# Questions and answers on a nanobody against a WXG100 family type VII secretion target

Target, WXG100 family type VII secretion target from *Brachybacterium*: MKKGMVPEAVEQMAQQITEAAEQVQQAYTQAAQRVGEFDWTGEDRDRYVTEFESTVGQAVQQVVQQAGDFAERAGKNAAEQREASA

Starting design, a nanobody numbered straight along its chain: QVQLQESGGGLVQAGGSLRLSCAASGRFVLINIMGWYRQAPGKERELVATIRIVGGAKYADSVRGRFTIARDNAKNTVYLQMNSLNPEDTAVYYCNANLDVNGGDGEDDYWGQGTQVTVSS

Modelled complex:
């Protein structure tokens, strides 16, 4: 009788979360490049770049890091369950 | 975890050029700041150049106008083009990566093993 998630299903979920985080990182990297390449003038560039980093950049950093931490814990938990069942 | 691998160091004559590369790898890596530091024998490690994911390079005064930092965000790779090298540029060059938008030391701060650059007169 199984009372928790099966290790293979947990690992598949972790892989999907990892892939989603990678897509967010790629999208942010492309947006960041466009923000950096835009021909801002003077004080406007500093203000817009700072705003972009402190809002979008910080949010993406948190999402990617938290998704990565969750996937690592899920994989470790699946490995422990597999070993306990052996 | 972020792993950094430098390449491109070596021996070059004064007045010559070198291009250093540093590739970052690791799961779930978003690197906001990448840069280069150097340490000559008997001296403290010093900043050479940094560049943010959004752009905007900073340079030490001693290298401004001679060195150019660039990054390829898709590859998480930073480059240092070093022109007009002189013997004072001789040092071990270290790649640095910081995941935090604000920078700083700590768990978000990662270093490579370094690559030797030697400039002969």
């Amino acid at each position: 009788m199984k009372k928790g998630m099966v290790p293979e299903a947990v690992e598949q979920m972790a892989q999907q979360i990892t892939e989603a985080a990678e897509q967010v990182q790629q999208a942010y990297t492309q947006a960041a490049q466009r923000v950096g390449e835009f021909d801002w003038t003077g004080e406007d560039r500093d203000r817009y770049v700072t705003e972009f980093e402190s809002t979008v950049g910080q949010a993406v950093q948190q999402v990617v890091q938290q998704a990565g931490d969750f996937a690592e814990r899920a994989g470790k938990n699946a490995a422990e369950q597999r070993e306990a069942s052996a | 975890q972020v792993q950094l691998q430098e390449s491109g160091g070596g021996l070059v004559q004064a007045g010559g050029s070198l291009r250093l590369s540093c590739a970052a790898s690791g799961r779930f890596v978003l690197i906001n700041i990448m840069g280069w530091y150097r340490q000559a024998p008997g001296k403290e490690r010093e900043l050479v150049a940094t560049i943010r994911i959004v752009g905007g390079a900073k340079y030490a005064d001693s290298v401004r106008g001679r060195f150019t930092i660039a990054r390829d965000n898709a590859k998480n790779t930073v480059y240092l083009q070093m022109n007009s090298l002189n013997p004072e540029d001789t040092a071990v060059y270290y790649c640095n990566a910081n995941l935090d938008v604000n920078g700083g030391d700590g768990e978000d701060d990662y270093w490579g093993q370094g690559t030797q650059v030697t400039v002969s007169s």

Nothing here was measured in a laboratory: a structure prediction model supplied the structures, and its score for the interface decided how each mutation was judged.

## The three binding loops

Q: Trial 1 replaces Asn32, in the binder's CDR1, with leucine. The starting design is not placed on the target with confidence, so the contacts of Asn32 are unknown. Does N32L favour binding or disfavour it?

A: Neither, by the prediction. The starting design stays the best design so far. Leu32 has no reliable placement either, so the swap of a polar side chain for a greasy one can't be explained through contacts.

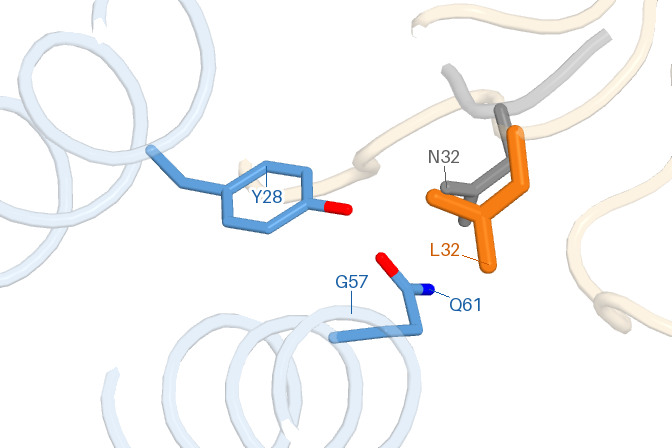
N32L in close-up, with target residues Tyr28, Gly57 and Gln61; old side chain gray, new one orange, target blue. Dashes in these pictures mark polar contacts in a single prediction; the discussion ignores those that don't recur across predictions.

Q: Trial 2 turns to CDR2, where Ile53 also lacks a trustworthy position. If it isn't too much trouble, could you let me know whether I53T is likely to hurt the interaction with the target?

A: No, the predicted interaction stays about the same, and Ile53 is kept. Threonine is more polar than isoleucine, but with no dependable pose before or after, the model doesn't show what that changes.

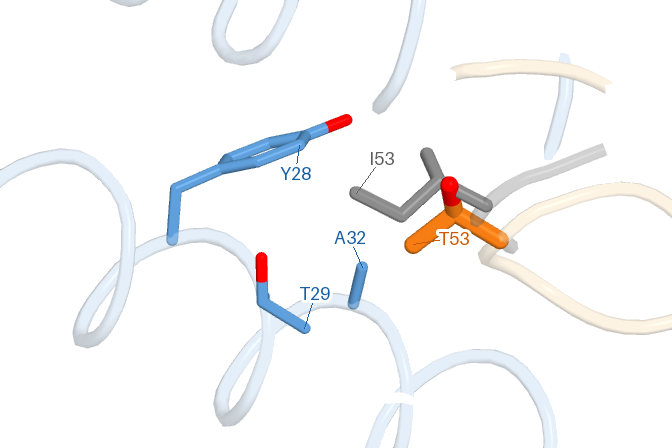
I53T in close-up, with target residues Tyr28, Thr29 and Ala32.

Q: Trial 3 combines F28Y in CDR1 with D100Q and V101H in CDR3. None of the three old residues has a known contact. Should I expect the set to leave binding to the target intact, or change it?

A: Leave it intact, as far as the model can tell; the set is not carried forward. The new residues are no better placed, and because the three came together, opposing effects could be hidden.

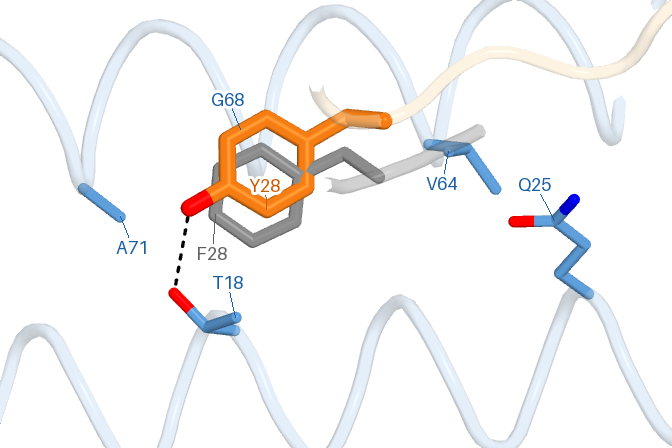
F28Y in close-up, with target residues Thr18, Gln25, Val64, Gly68 and Ala71.

Q: Trial 4 changes Val101 in CDR3 alone, again from a design without a reliable pose. If you have time, could you check for me whether V101Y gives the target a stronger partner than the best design so far?

A: Yes, a stronger partner is predicted, and V101Y is carried forward. Tyr101 now lies against the target's Tyr28, Glu53, Gly57, Gln58 and Gln61. The likely reason is its large aromatic ring, which offers far more contact surface than valine.

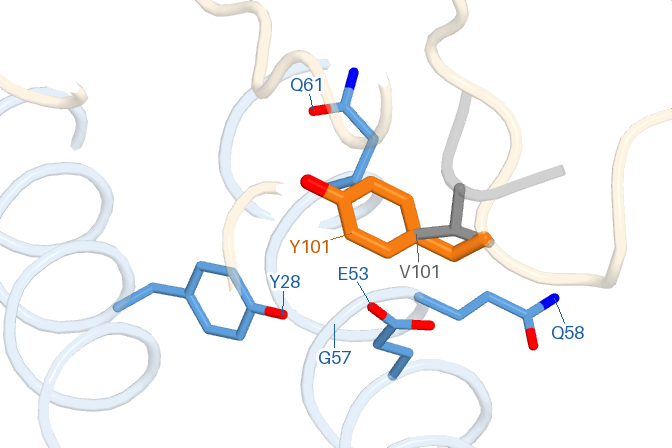
V101Y in close-up, with target residues Tyr28, Glu53, Gly57, Gln58 and Gln61.

## The far end of CDR2 and the middle of CDR1

Q: In trial 5, Gly56 in CDR2 only lightly meets the target's Arg45. Does the G56I variant lose affinity for the target?

A: No, it is predicted to gain affinity, and Ile56 joins the best design so far. It rests against the target's Arg45 and Val49, while binder Asn102 loses a hydrogen bond to Gln58. Probably the greasy side chain, which glycine lacks, repays that loss by covering Val49.

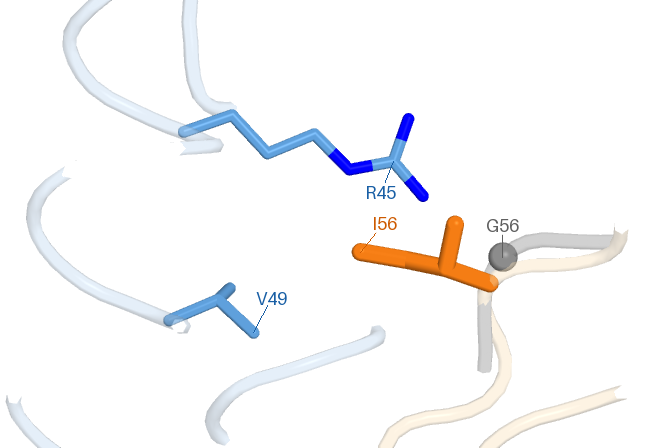
G56I in close-up, with target residues Arg45 and Val49.

Q: Trial 6 returns to N32L, now with Tyr101 and Ile56 in place. Asn32 has only slight contact with the target's Glu53. Does N32L strengthen or weaken the complex with the target?

A: It weakens it, according to the model, so Asn32 stays. Leu32 makes only slight contact with the target's Tyr28, and Tyr101 gives up Gly57 and Gln61. Those losses at Tyr101 may account for the decline.

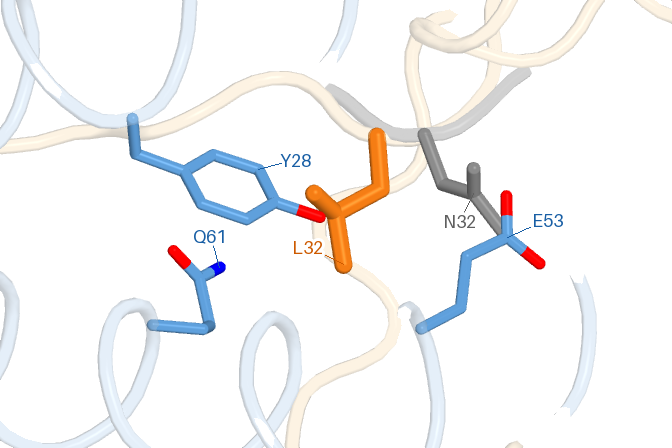
N32L in close-up, with target residues Tyr28, Glu53 and Gln61.

Q: In trial 7, Val54 in CDR2 sits against the target's Ala32, Val49 and Phe52. Does V54Y favour binding or disfavour it?

A: It is predicted to disfavour it strongly, and Val54 is retained. The model no longer places the binder with confidence. Tyrosine is much bulkier than valine, so it may simply be too large for this spot.

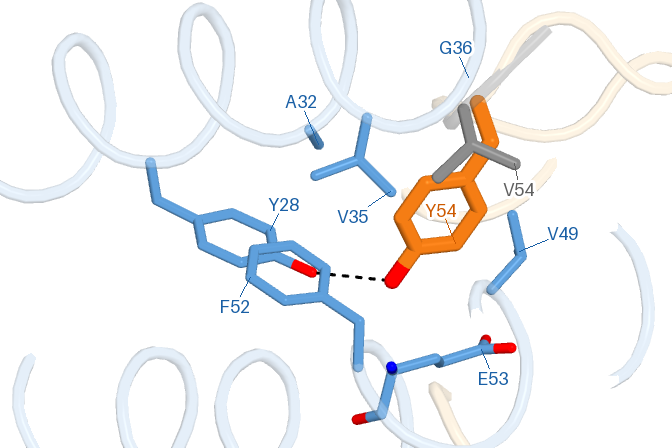
V54Y in close-up, with target residues Tyr28, Ala32, Val35, Gly36, Val49, Phe52 and Glu53.

Q: In trial 8, Leu30 in CDR1 lies against the target's Tyr28, Val60 and Gln61, and its backbone hydrogen-bonds to Gln61. If it isn't too much trouble, could you let me know whether L30I is likely to hurt the interaction with the target?

A: No, the interaction is expected to stay about the same, and Leu30 is kept. Ile30 meets the same three residues but without the backbone hydrogen bond, and Ile53, Val54 and Tyr101 each lose a contact. The two side chains are alike in size and greasiness, which probably limits the effect.

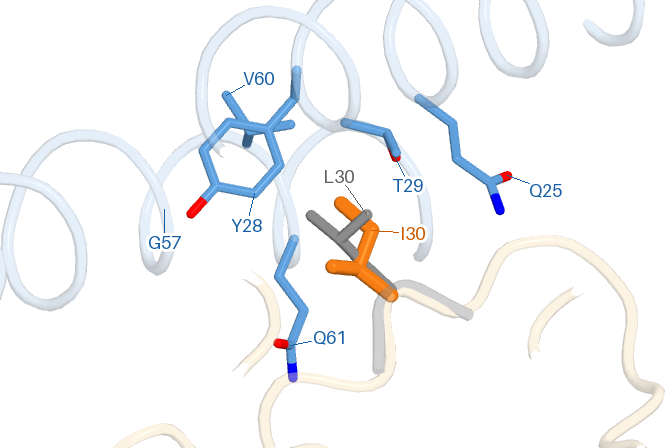
L30I in close-up, with target residues Gln25, Tyr28, Thr29, Gly57, Val60 and Gln61.

## Arg52, Tyr101 and their neighbours

Q: Trial 9 joins R52S and A57T in CDR2 with Y101V in CDR3. Arg52 forms a salt bridge with the target's Glu53, Ala57 has no lasting contact, and Tyr101 covers Tyr28, Glu53, Gly57, Gln58 and Gln61. Should I expect the set to leave binding to the target intact, or change it?

A: Change it, much for the worse in the prediction, so none of the three is kept. The confident pose disappears. Losing the positive charge or the aromatic ring could each contribute, but this trial can't separate them.

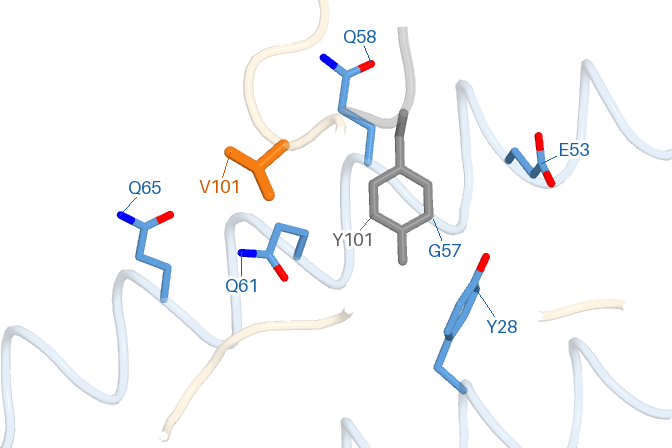
Y101V in close-up, laid onto the earlier design's pose, with target residues Tyr28, Glu53, Gly57, Gln58, Gln61 and Gln65.

Q: Trial 10 combines L30T, R52S and Y101F. The old residues hold the contacts already described: Leu30 with Tyr28, Val60 and Gln61, Arg52 with Glu53, and Tyr101 with its five target residues. If you have time, could you check for me whether this set gives the target a stronger partner than the best design so far?

A: No, a weaker one is predicted, and the set is dropped. No reliable pose remains. Phenylalanine keeps the ring and loses only the hydroxyl, while the other two changes remove greasy surface and charge; the blame can't be divided among them.

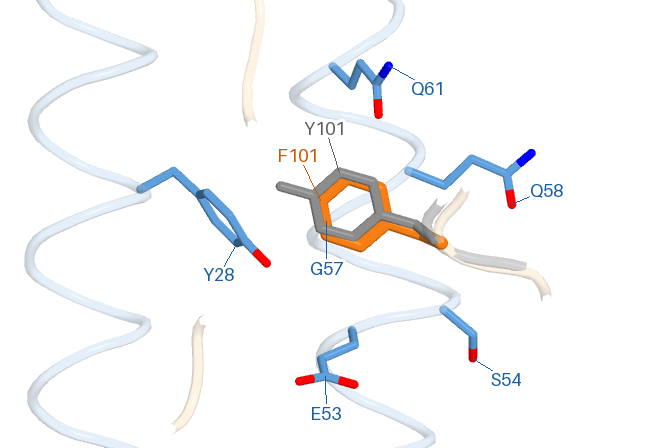
Y101F in close-up, with target residues Tyr28, Glu53, Ser54, Gly57, Gln58 and Gln61.

Q: In trial 11, Val29 in CDR1 reaches the target's Gln25 through a backbone hydrogen bond. Does the V29S variant lose affinity for the target?

A: No, affinity is predicted to be about the same, and Val29 stays. Ser29 loses that hydrogen bond and lightly meets Gln25, Gln61 and Gln65. A small polar side chain probably sits acceptably among these polar glutamines.

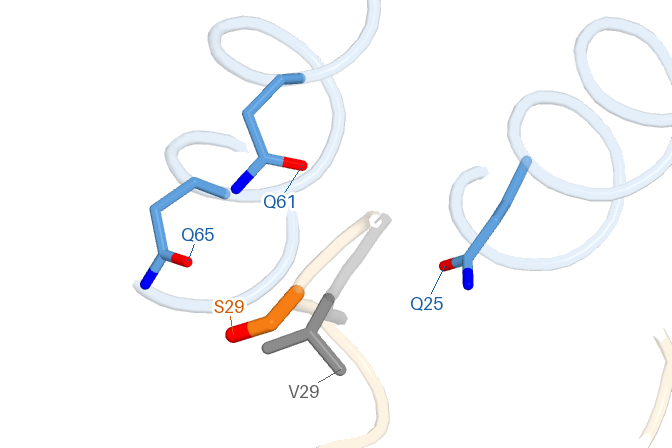
V29S in close-up, with target residues Gln25, Gln61 and Gln65.

Q: Trial 12 tests R52S by itself, removing the arginine that pairs with the target's Glu53. Does R52S strengthen or weaken the complex with the target?

A: It weakens it, the model suggests, and Arg52 is kept. The binder is no longer confidently placed. Serine carries no charge, so loss of the attraction to the acidic Glu53 is the likely reason.

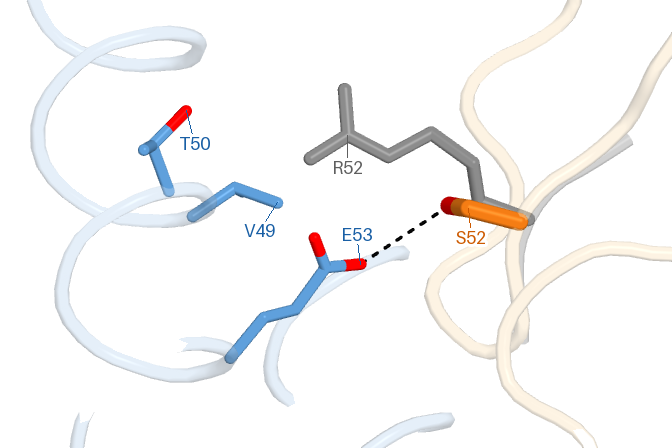
R52S in close-up, with target residues Val49, Thr50 and Glu53.

## Positions 54, 32, 30 and 52

Q: Trial 13 revisits Val54, which sits against the target's Ala32, Val49 and Phe52. Does V54A favour binding or disfavour it?

A: It is predicted to favour it, and Ala54 enters the best design so far. It keeps Ala32 and Val49 but leaves Phe52, while neighbouring Ile53 trades Ala32 for Thr29. A smaller side chain may suit this position better.

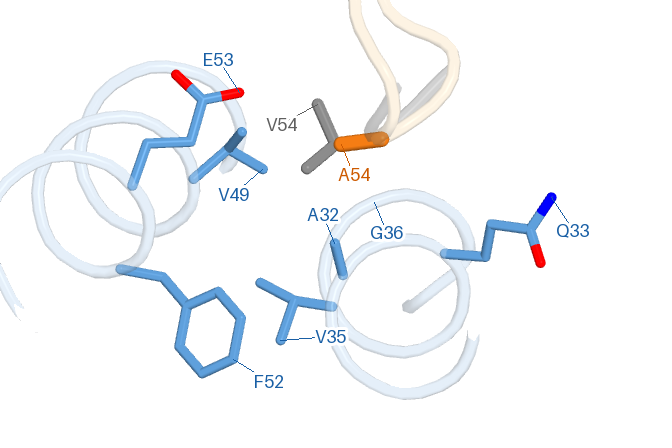
V54A in close-up, with target residues Ala32, Gln33, Val35, Gly36, Val49, Phe52 and Glu53.

Q: Trial 14 tries N32L again, now beside Ala54. Asn32 still only brushes the target's Glu53. If it isn't too much trouble, could you let me know whether N32L is likely to hurt the interaction with the target?

A: Yes, it likely hurts it, and by a large margin in the prediction; Asn32 remains. Yet Leu32 has the same slight contact with Glu53, so the contacts don't explain the drop.

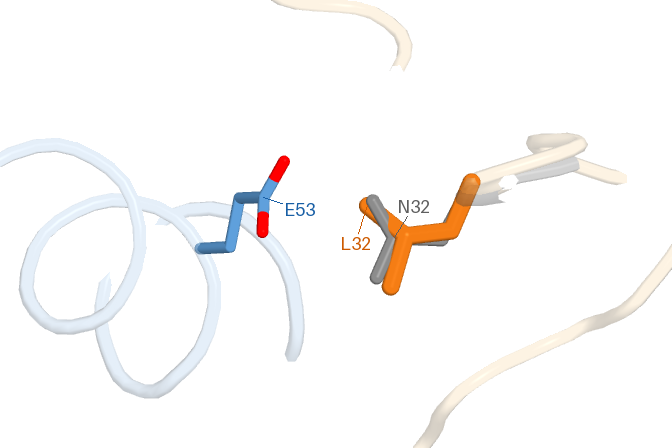
N32L in close-up, with target residue Glu53.

Q: Trial 15 pairs L30I and N32L in CDR1 with D108Y in CDR3. Leu30 lies against the target's Gln25, Tyr28, Val60 and Gln61, with a backbone hydrogen bond to Gln61; Asn32 grazes Glu53, and Asp108 has no lasting contact. Should I expect the set to leave binding to the target intact, or change it?

A: Change it, for the worse by the model's estimate, so the set is not adopted. Ile30 keeps every contact, Leu32 settles against Glu53, and Tyr108 touches nothing steadily. These contacts give no clear reason for the decline.

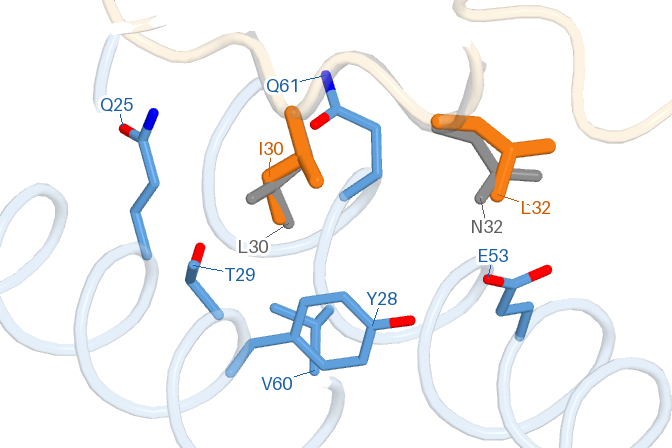
L30I and N32L in close-up, with target residues Gln25, Tyr28, Thr29, Glu53, Val60 and Gln61.

Q: Trial 16 joins L30I and N32L with R52S. Leu30 and Asn32 have the contacts just described, while Arg52 hydrogen-bonds to the target's Thr50 and forms a salt bridge with Glu53. If you have time, could you check for me whether this set gives the target a stronger partner than the best design so far?

A: Yes, a stronger partner is predicted, and all three are carried forward. Ile30 keeps its packing but not its backbone hydrogen bond, Leu32 lies against Gly57 and Gln58, and Ser52 hydrogen-bonds to Glu53. The backbones of Ile53 and Ala54 also bond to Glu53, which may make up for the lost charge. Some packing by Ala54, Ile56 and Tyr101 is lost, and no single mutation can claim the gain.

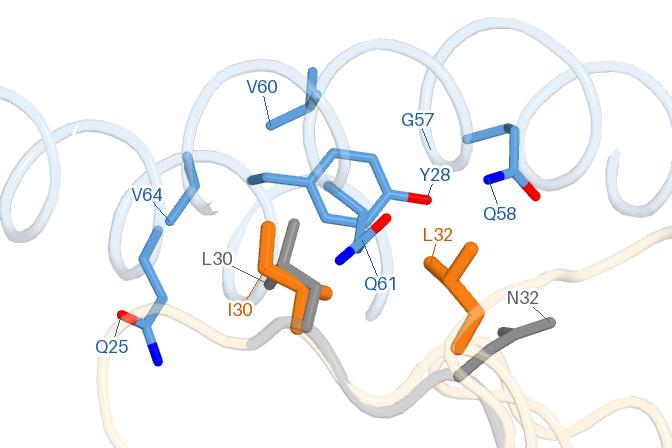
L30I and N32L in close-up, with target residues Gln25, Tyr28, Gly57, Gln58, Val60, Gln61 and Val64.

## CDR3 and the loops beside it

Q: In trial 17, Tyr101 lies against the target's Thr50, Glu53 and Ser54, and its backbone hydrogen-bonds to Gln58. Does the Y101N variant lose affinity for the target?

A: Yes, a large loss is predicted, and Tyr101 stays. Asn101 keeps only Ser54. The backbones of Ile30 and Asp100 gain hydrogen bonds to Gln61 and Gln58, while that of Leu99 loses one to Gln58. Asparagine is smaller and has no ring, so lost packing is the probable cause.

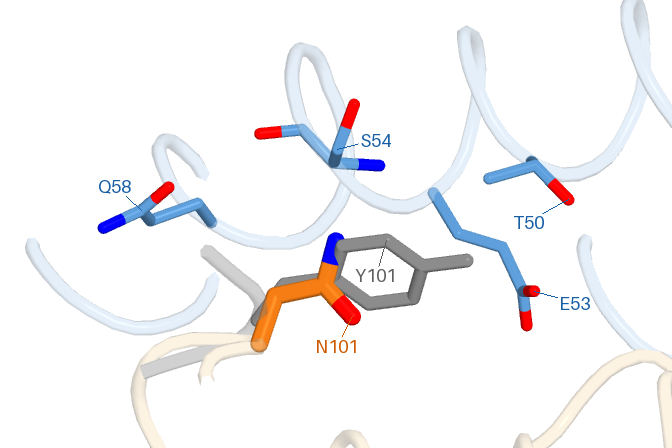
Y101N in close-up, with target residues Thr50, Glu53, Ser54 and Gln58.

Q: In trial 18, Gly106 in CDR3 makes no lasting contact with the target. Does G106P strengthen or weaken the complex with the target?

A: It does neither, in the model's view, and Gly106 is kept. Pro106 makes no steady contact either, which fits the lack of effect.

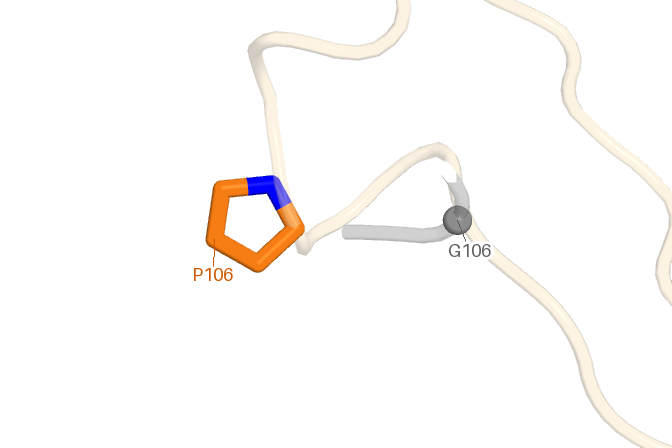
G106P in close-up, with the old binder laid onto the new pose and no target residue near enough to draw.

Q: Trial 19 combines L32Y, S52I and I56Q. Leu32 lies against the target's Gly57 and Gln58, Ser52 hydrogen-bonds to Glu53, and Ile56 covers Asp46 and Val49. Does the set favour binding or disfavour it?

A: It is predicted to disfavour it strongly, and none of it is kept. The confident pose is lost. Ile52 can't replace serine's side-chain hydrogen bond, and Gln56 is more polar than isoleucine, but their shares, and that of Tyr32, remain unknown.

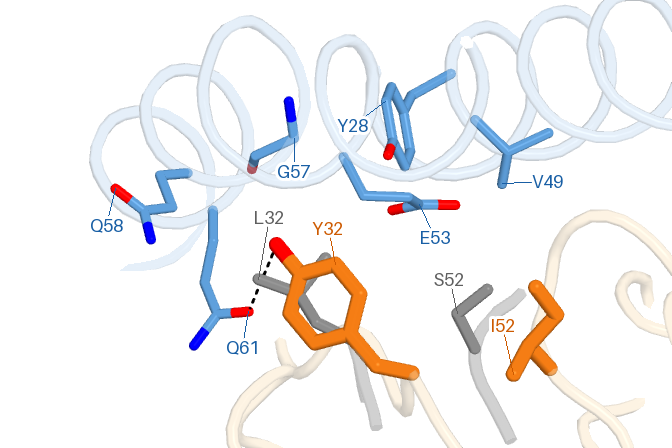
L32Y and S52I in close-up, with target residues Tyr28, Val49, Glu53, Gly57, Gln58 and Gln61.

The overall best is therefore the design from trial 16, carrying L30I, N32L, R52S, V54A, G56I and V101Y. It is predicted to be far better than the start, with moderate confidence in its interface: QVQLQESGGGLVQAGGSLRLSCAASGRFVIILIMGWYRQAPGKERELVATISIAGIAKYADSVRGRFTIARDNAKNTVYLQMNSLNPEDTAVYYCNANLDYNGGDGEDDYWGQGTQVTVSS

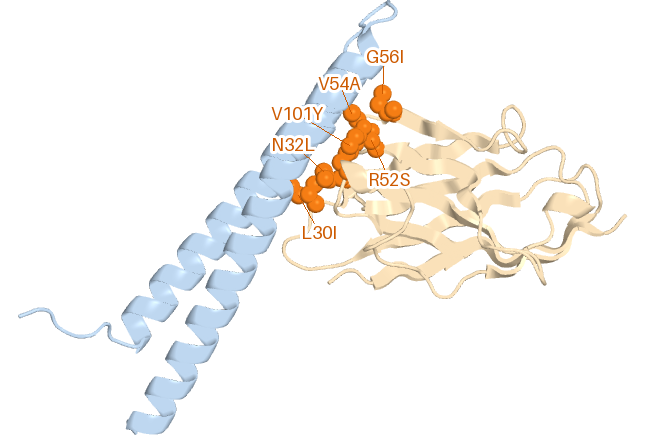
The whole final complex, target pale blue and binder pale orange, with the side chains that differ from the start as orange spheres.

## What this target wants from a binder

Q: Which positions carry the interface, what does each need, and what is best avoided?

A: The predictions favor a large aromatic side chain at position 101, near the target's Glu53. Tyrosine improves on valine there, and asparagine alone costs a great deal. Whether the hydroxyl matters is unsettled, since phenylalanine came only alongside other changes.

In CDR2, position 54 favors a small side chain: alanine does better than valine, and bulky tyrosine is best avoided. Position 56 favors greasy isoleucine over glycine, beside the target's Val49; glutamine appears only in a losing set, so its own effect is open. Ile53 packs on the target's Tyr28, Thr29 and Ala32 in the final model, though its one replacement was tried before any reliable pose existed.

The target's Glu53 wants a partner, but which one depends on the surroundings. Replacing Arg52 with serine alone is unfavorable, yet serine belongs to the winning set with Ile30 and Leu32. Leu32 likewise never helps alone. These positions are best changed and judged together.

At position 30, leucine and isoleucine look interchangeable when swapped alone, so a greasy side chain facing Tyr28 and Val60 seems sufficient. Phe28 packs on Thr18, Val64, Gly68 and Glu72, and framework Asn73 hydrogen-bonds to Gln33; neither has been tested alone, so keeping both is the cautious choice. Position 106, away from the target, offers little to gain.